# Reading a minibinder interface on a crAss001_48 related protein

The surface that our binder covered was a pair of helices and the loop between them, a strip of nonpolar side chains bordered by glutamates. It belonged to a crAss001_48 related protein from Weeksellaceae, and the sequence may represent just one domain. Every structure and every claim about binding here came from computer prediction, not from measurement.

The target sequence: MNDIQSVIDRLENINANLENPHMPDAIHVEALKEIIPEVIQELKEMKNKKSIALYPHQERVVIELKELTKKRDDLLAFFDTPTCKGMENQDQNLLTIQLEIMDSYIRILEVRIDRFHELNYKEQNPSPKNKIC

The starting minibinder, 71 residues long: DRAARRLFRALRRADGSANTVYFGAYNLYYYRRNGGRFTEEDTEKALSLFPFDPKTRRTLRRIMRRFAREQ

A model of the two together, with the target as the first chain:
């Protein structure tokens, strides 16, 4: 799966290369002619998959991910506060472990949601060959 | 053209980064100026311009050697 972060990383790498003054313009043009159509196609595919409706039980997982992500972002911002910096080291360590657990859980929920979209897409677009186990 | 499509298809299987696309674009630029020849000199110069890890460098070098032999 080419996720949004993968596309962002590629575009940032291209932008870094564009800032290189030692490379002929023709090389930039050649690279962009390869990359831009790929990015466009990847974004179109992501849009099509995300348009597939989720069942209510699947939507509850999306809501859980949103809530967990907000809590995780709030915890991360808390690390920069004077209140956190004034805490005992062992308590700061516990919060760091908590953040790592939240990140792992978020990663699992994201994979499950991608899986829901894929399964629902296959359900709406069955292949006669794939109906046989 | 067909040389470009073949080259970029092979390179994408090795690594999908923009650095690999630029490595390919660099070699294709000089291929056209070298009368349709991929050379080891251009490959090594391109490898020096981009921060590839050692495993990726070996793979890219192998791919370019294959393309140089097929011409």
């Amino acid at each position: 799966m080419n996720d949004i972060q993968s596309v962002i990383d590629r575009l940032e790498n291209i932008n870094a290369n564009l800032e290189n003054p030692h490379m002929p313009d023709a090389i930039h043009v050649e690279a962009l002619k390869e990359i831009i159509p790929e990015v466009i196609q990847e974004l179109k595919e992501m849009k099509n998959k995300k348009s597939i409706a989720l069942y209510p039980h699947q939507e509850r997982v999306v809501i859980e991910l949103k809530e967990l992500t907000k809590k995780r972002d709030d915890l991360l911002a808390f690390f920069d506060t004077p209140t956190c910096k004034g805490m005992e080291n062992q308590d700061q360590n516990l919060l760091t472990i908590q953040l790592e657990i939240m990140d792992s859980y978020i990663r699992i929920l994201e994979v499950r949601i991608d899986r829901f979209h894929e399964l629902n897409y296959k359900e709406q677009n069955p292949s006669p060959k794939n109906k046989i186990c | 053209d067909r040389a470009a499509r073949r080259l970029f298809r092979a390179l994408r299987r090795a690594d999908g980064s923009a650095n690999t696309v630029y490595f390919g674009a660099y070699n294709l630029y000089y291929y056209r100026r070298n009368g349709g020849r991929f050379t080891e000199e251009d490959t090594e110069k391109a490898l020096s311009l981009f921060p590839f890890d050692p495993k990726t460098r070996r793979t890219l070098r192998r791919i370019m050697r294959r393309f140089a032999r097929e011409q």

The binder laid its second helix along that strip, with V21, Y22 and A25 in the middle, while R12 and R32 paired with the target's glutamates. A script chose the mutations, and each design was built on and compared with the current lead, initially this starting sequence.

## Y22V and L28R

Our first design, Y22V with L28R, was expected to reduce affinity. The binder's Y22 had rested against target N17, M23, I27, H28 and A31 and hydrogen-bonded to H28, while its L28 had leaned on target E30. The variant could not be placed with confidence. Valine lacks both the reach and the hydroxyl of tyrosine, a loss that arginine near a glutamate may have been unable to offset.

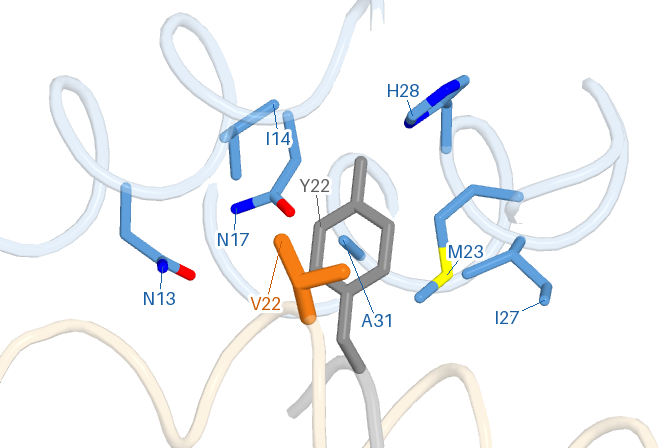
Y22V beside target N17, M23, I27, H28 and A31, with the old side chain gray, the new one orange and target residues blue. Here and below, any dashes link polar atoms that lie close in one sampled model; the text counts only contacts that most of the models share.

## V21F and A25Y

Introducing V21F and A25Y was also expected to reduce affinity. On the binder's second helix, V21 had fitted against target A31, E34 and I35, and A25 against target E30 and A31. No reliable pose emerged, perhaps because rings in place of these small side chains held the helices apart.

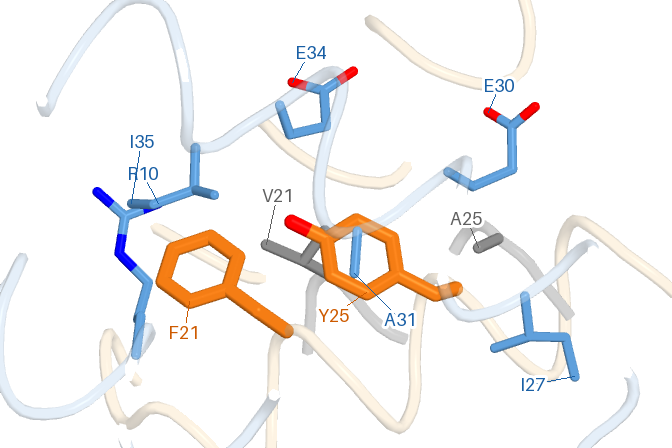
V21F and A25Y near target E30, A31, E34 and I35.

## A4F, R12E and L28F

Lower affinity was expected from A4F, R12E and L28F together. R12, on the binder's first helix, had formed salt bridges with target E34 and E38, so glutamate there plausibly turned attraction into repulsion. The phenylalanines replaced an alanine that grazed target E30 and a leucine that lay against it. With the new pose uncertain, their share was unknown.

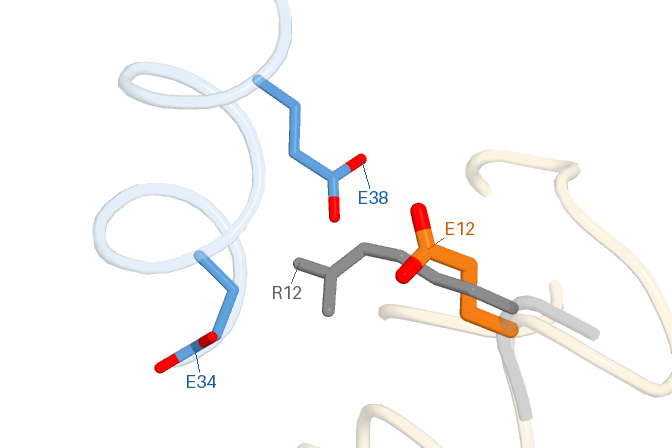
R12E with target E34 and E38.

## Y22F and F50L

The pair Y22F and F50L was expected to weaken binding, and it gave no dependable complex. Phenylalanine kept the ring at binder position 22 but removed the hydroxyl available to bond with target H28. Leucine shrank the binder's loop residue that had covered target M23. Either change could have mattered.

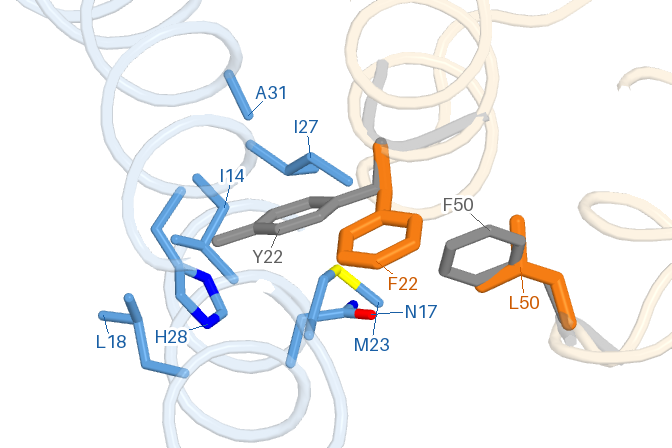
Y22F and F50L near target M23, I27 and H28, with the variant laid onto the earlier design's pose.

## A4Y, V21L and F50Y

With A4Y, V21L and F50Y, expected affinity fell, and the binder's position was left unresolved. Leucine may have been too long for the space that V21 occupied beside target A31 and I35. The tyrosines added bulk near target E30 and a polar group near target M23, so the cause remained open.

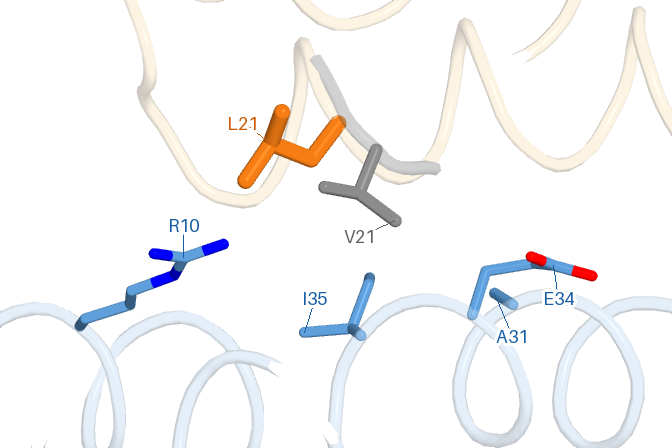
V21L beside target A31, E34 and I35.

## S17G and Y29E

S17G combined with Y29E was expected to reduce affinity. The binder's S17, in a loop, had only brushed target N13, whereas its Y29 had covered target P24, A26 and I27. The model settled on no convincing arrangement. Glutamate probably made a poor cover for that nonpolar patch, particularly with target E30 nearby.

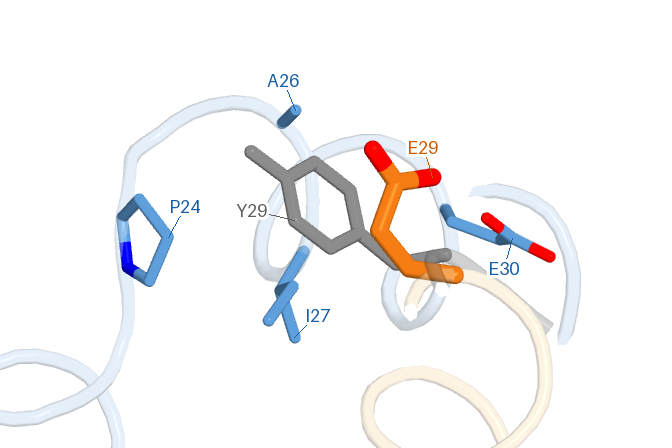
Y29E near target P24, A26, I27 and E30.

## A18F, Y22F and A25S

A drop in affinity was expected for A18F, Y22F and A25S, which had no trustworthy pose. The binder's A18 had sat against target N13 and I14, where a ring might have been crowded. The design also removed the Y22 hydroxyl again and put a polar serine against target A31.

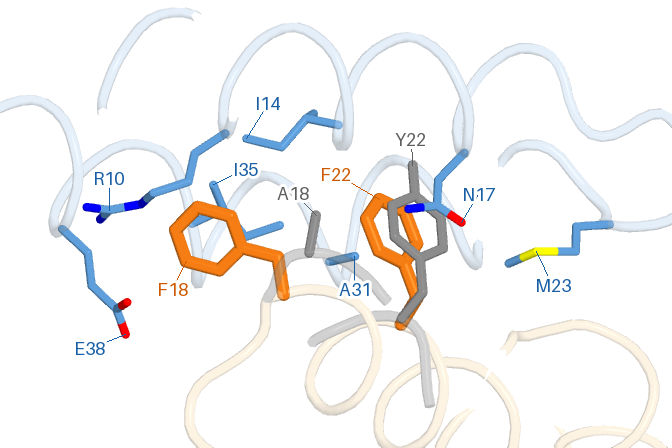
A18F and Y22F among target I14, N17, M23 and A31.

## A18L, Y22N and Y29F

The design carrying A18L, Y22N and Y29F was likewise expected to bind less tightly, and its placement was doubtful. Asparagine can donate a hydrogen bond, but it was probably too short to replace the binder's Y22 against target H28. Leucine added bulk beside target I14, while phenylalanine retained the ring that had covered target P24.

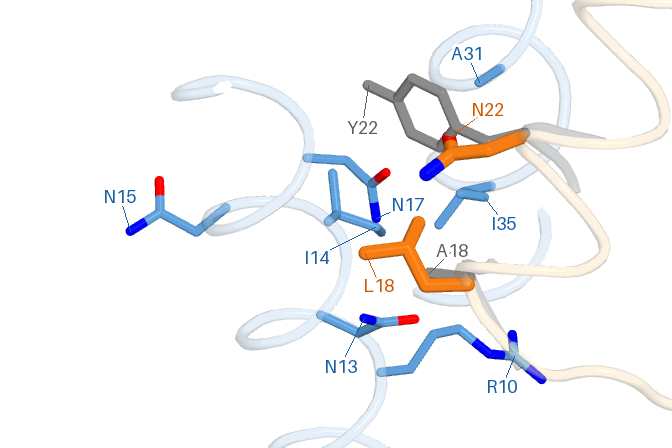
A18L and Y22N near target N13, I14, N17 and A31, with the variant laid onto the earlier design's pose.

## Y22L and L28V

Y22L and L28V lowered the expected affinity. Leucine offered neither a flat ring nor a hydrogen bond to target H28, and valine shortened the binder side chain that had met target E30. No firm pose was found, hinting that hydrophobicity alone was not enough at binder position 22. The starting sequence remained the current lead.

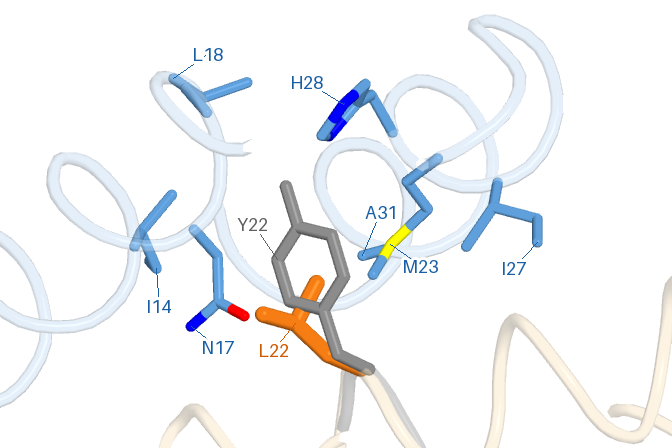
Y22L near target N17, M23, H28 and A31, with the variant laid onto the earlier design's pose.

## G16R and L49Y

Together, G16R and L49Y were expected to enhance affinity. In the binder's loop, G16 had scarcely reached target R10. Arginine formed a salt bridge with target E42, although it also brought positive charge close to R10. On the binder's third helix, L49 had made no lasting contact, but tyrosine lay against target H22 and M23.

The longer side chains thus extended the interface at opposite ends, and either or both may have helped. Both were kept in what became the current lead.

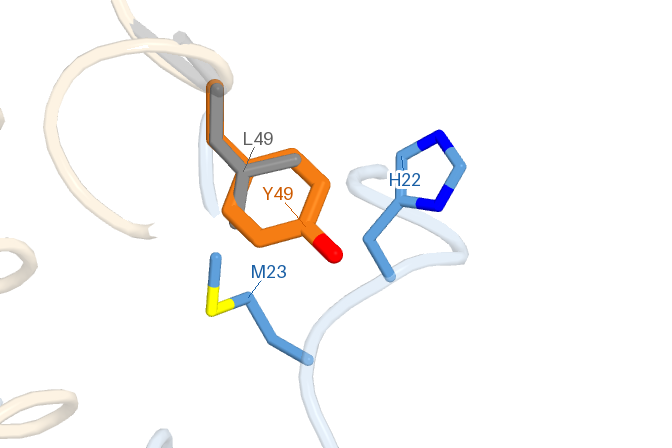
L49Y against target H22 and M23.

## Y26T and Y29F

Y26T with Y29F was expected to leave affinity about unchanged. Threonine kept the binder's contact with target I27 but gave up M23, and phenylalanine covered target P24, A26 and I27 just as tyrosine had. The hydroxyl at binder position 29 therefore seemed dispensable.

Elsewhere, binder A18 traded its packing on target I14 for R10, binder A25 gained target I27, and backbone hydrogen bonds from binder A18 and N19 to target N13 disappeared. Neither mutation was carried forward.

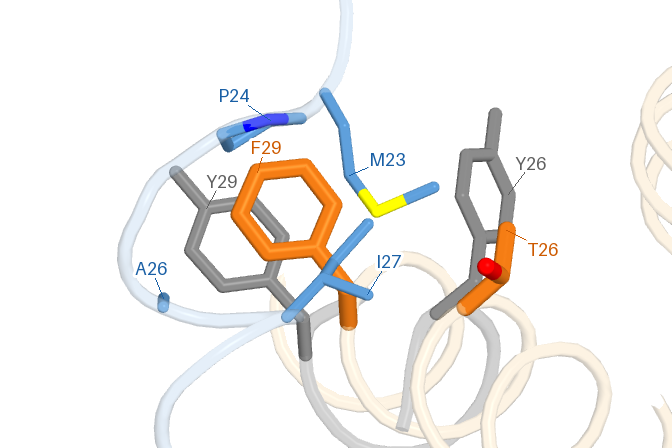
Y26T and Y29F over target M23, P24, A26 and I27.

## V21L and A25S

For V21L and A25S, the expectation was reduced affinity, with no credible pose. Both mutations altered the binder's close fit around target A31, one by adding bulk and the other by adding polarity. Each had appeared in an earlier unfavorable design, suggesting little tolerance here, though neither was tested alone.

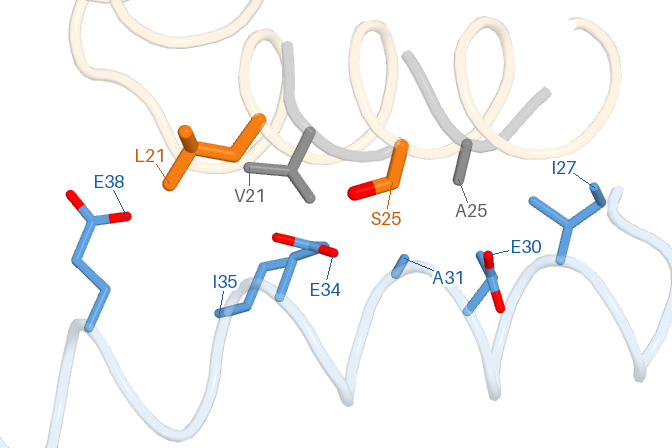
V21L and A25S around target E30, A31, E34 and I35.

## F8Y, R12L and Y22F

Combining F8Y, R12L and Y22F was expected to reduce affinity. In the current lead, F8 lay against target E30 and E34, and R12 paired with target E38 while sitting near the like-charged R10. Leucine removed that possible repulsion along with the salt bridge, and Y22F removed the donor to target H28. These losses might explain why the complex became uncertain.

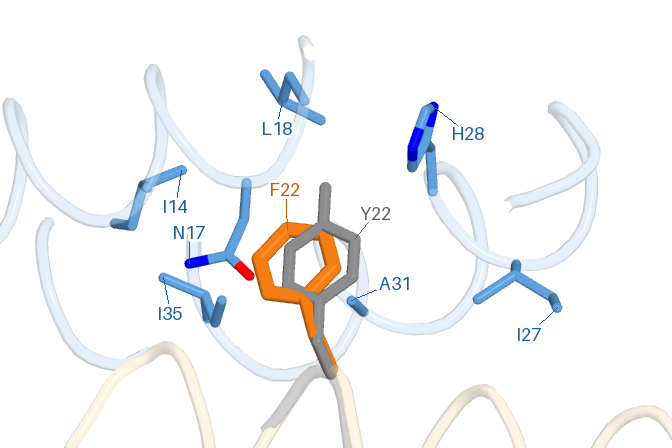
Y22F among target N17, I27, H28 and A31.

## F8H and Y22L

F8H and Y22L were expected to reduce affinity sharply, and the binder found no well-defined seat. Histidine put a smaller, more polar ring where F8 had met target E30 and E34. Leucine again gave up the aromatic surface and the bond to target H28. Weakening the first and second binder helices at once may account for the size of the drop.

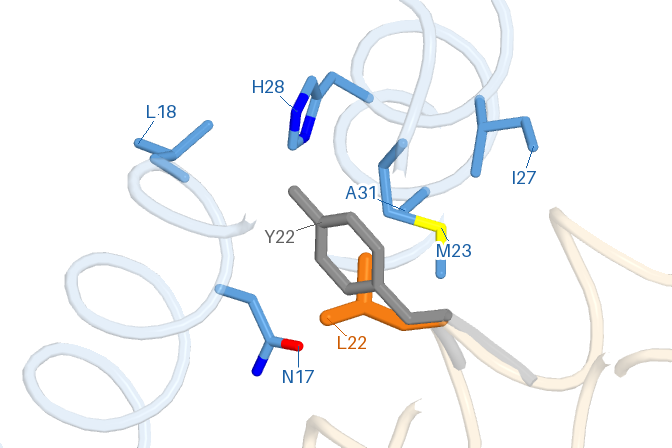
Y22L near target N17, I27, H28 and A31, with the variant laid onto the earlier design's pose.

## R16N and R32Y

Affinity was expected to decline with R16N and R32Y. The binder's R16 had formed a salt bridge with target E42, and its R32 with target E30. Neither neutral replacement could preserve such a pairing, and the pose was unreliable, consistent with an acidic border that favored positive partners.

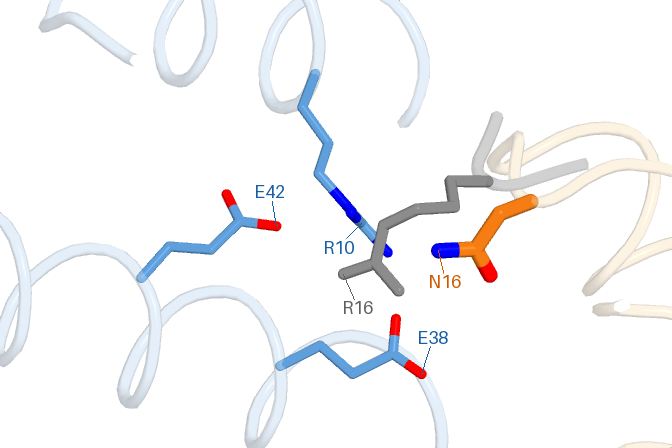
R16N near target R10, E38 and E42.

## F8Y and N19K

The mutations F8Y and N19K were expected to reduce affinity and left the binding mode unclear. Binder N19 had hydrogen-bonded to target N17 and, through the backbone, to target N13. A long, charged lysine may have disrupted that short-range fit, while tyrosine added a hydroxyl where F8 had met target E30 and E34.

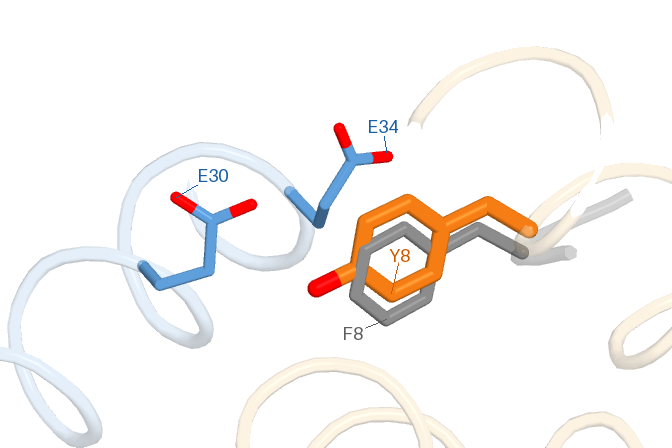
F8Y beside target E30 and E34.

## Y22W and K45E

Y22W with K45E was expected to enhance affinity greatly. Binder Y22 had contacted target N17, I27, H28 and A31. Tryptophan kept N17, A31 and the hydrogen bond to H28, gave up I27, and reached the hydrophobic target residues I14, L18 and L32. Binder A25 picked up target I27, while binder N19 lost its backbone bond to target N13.

A large ring that can also donate a hydrogen bond seemed to suit this pocket, and valine, leucine, asparagine and phenylalanine each lacked at least one of those features. Binder position 45, on the third helix, had no stable target contact before or after. Tryptophan was therefore the likelier cause, though it was not isolated. Both mutations entered the current lead.

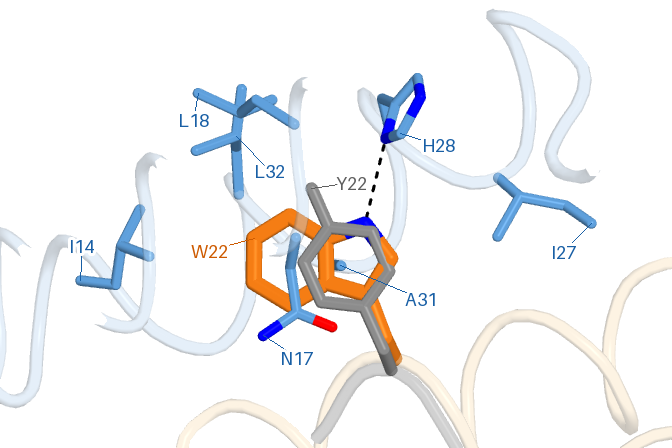
Y22W among target I14, N17, L18, H28, A31 and L32.

## A3L, L7A and F50I

Enhanced affinity was expected from A3L, L7A and F50I. Positions 3 and 7, on the binder's first helix, had no persistent target contact in either form, and I50 touched target M23 as F50 had. These contacts did not explain the gain.

A small repositioning may have contributed. Binder R5 gained a salt bridge with target E30, binder R13 met target D103, and binder W22 reached target M23. Meanwhile, binder A25 lost target I27 and binder Y49 lost target M23. All three mutations were kept.

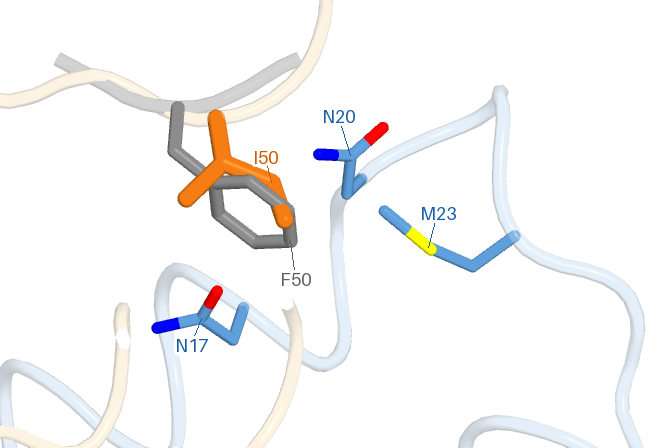
F50I near target N17, N20 and M23, with the old binder laid onto the new pose.

## What this target wants

That design was the best overall, with a confidently modelled interface and an expected affinity far above the start. It carried A3L, L7A, G16R, Y22W, K45E, L49Y and F50I.

Its sequence: DRLARRAFRALRRADRSANTVWFGAYNLYYYRRNGGRFTEEDTEEALSYIPFDPKTRRTLRRIMRRFAREQ

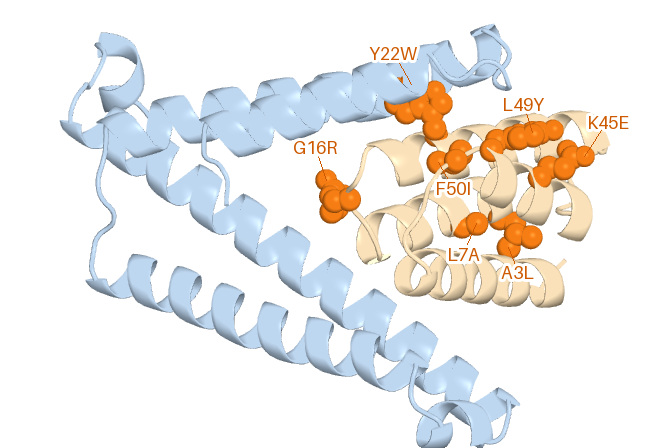
The whole final complex, with the target pale blue, the binder pale orange and the side chains that differ from the start shown as orange spheres.

The predictions favored a large aromatic hydrogen-bond donor at binder position 22, with tryptophan lying among target I14, L18, M23, A31 and L32 and bonding to H28. Around it they favored small nonpolar side chains at binder A18, V21 and A25, and a short polar N19 for target N13 and N17. Binder F8, Y29, Y49 and I50 supplied packing at the edges, where position 29 also accepted phenylalanine.

Arginines suited the acidic border, with binder R5 and R32 meeting target E30, and binder R12 and R16 meeting target E38 in the final model. That model also placed the binder's fourth helix against target L76, F79 and I97, with salt bridges from binder R58 to target D80 and binder R66 to target E100, though no mutation tested that patch.

Because mutations always came in groups, the warnings remained inferences. The predictions disfavored shrinking position 22 or removing its donor, crowding positions 18, 21 and 25, putting an acid on the nonpolar patch under position 29, and neutralizing or reversing the binder's positive charges beside the target's glutamates.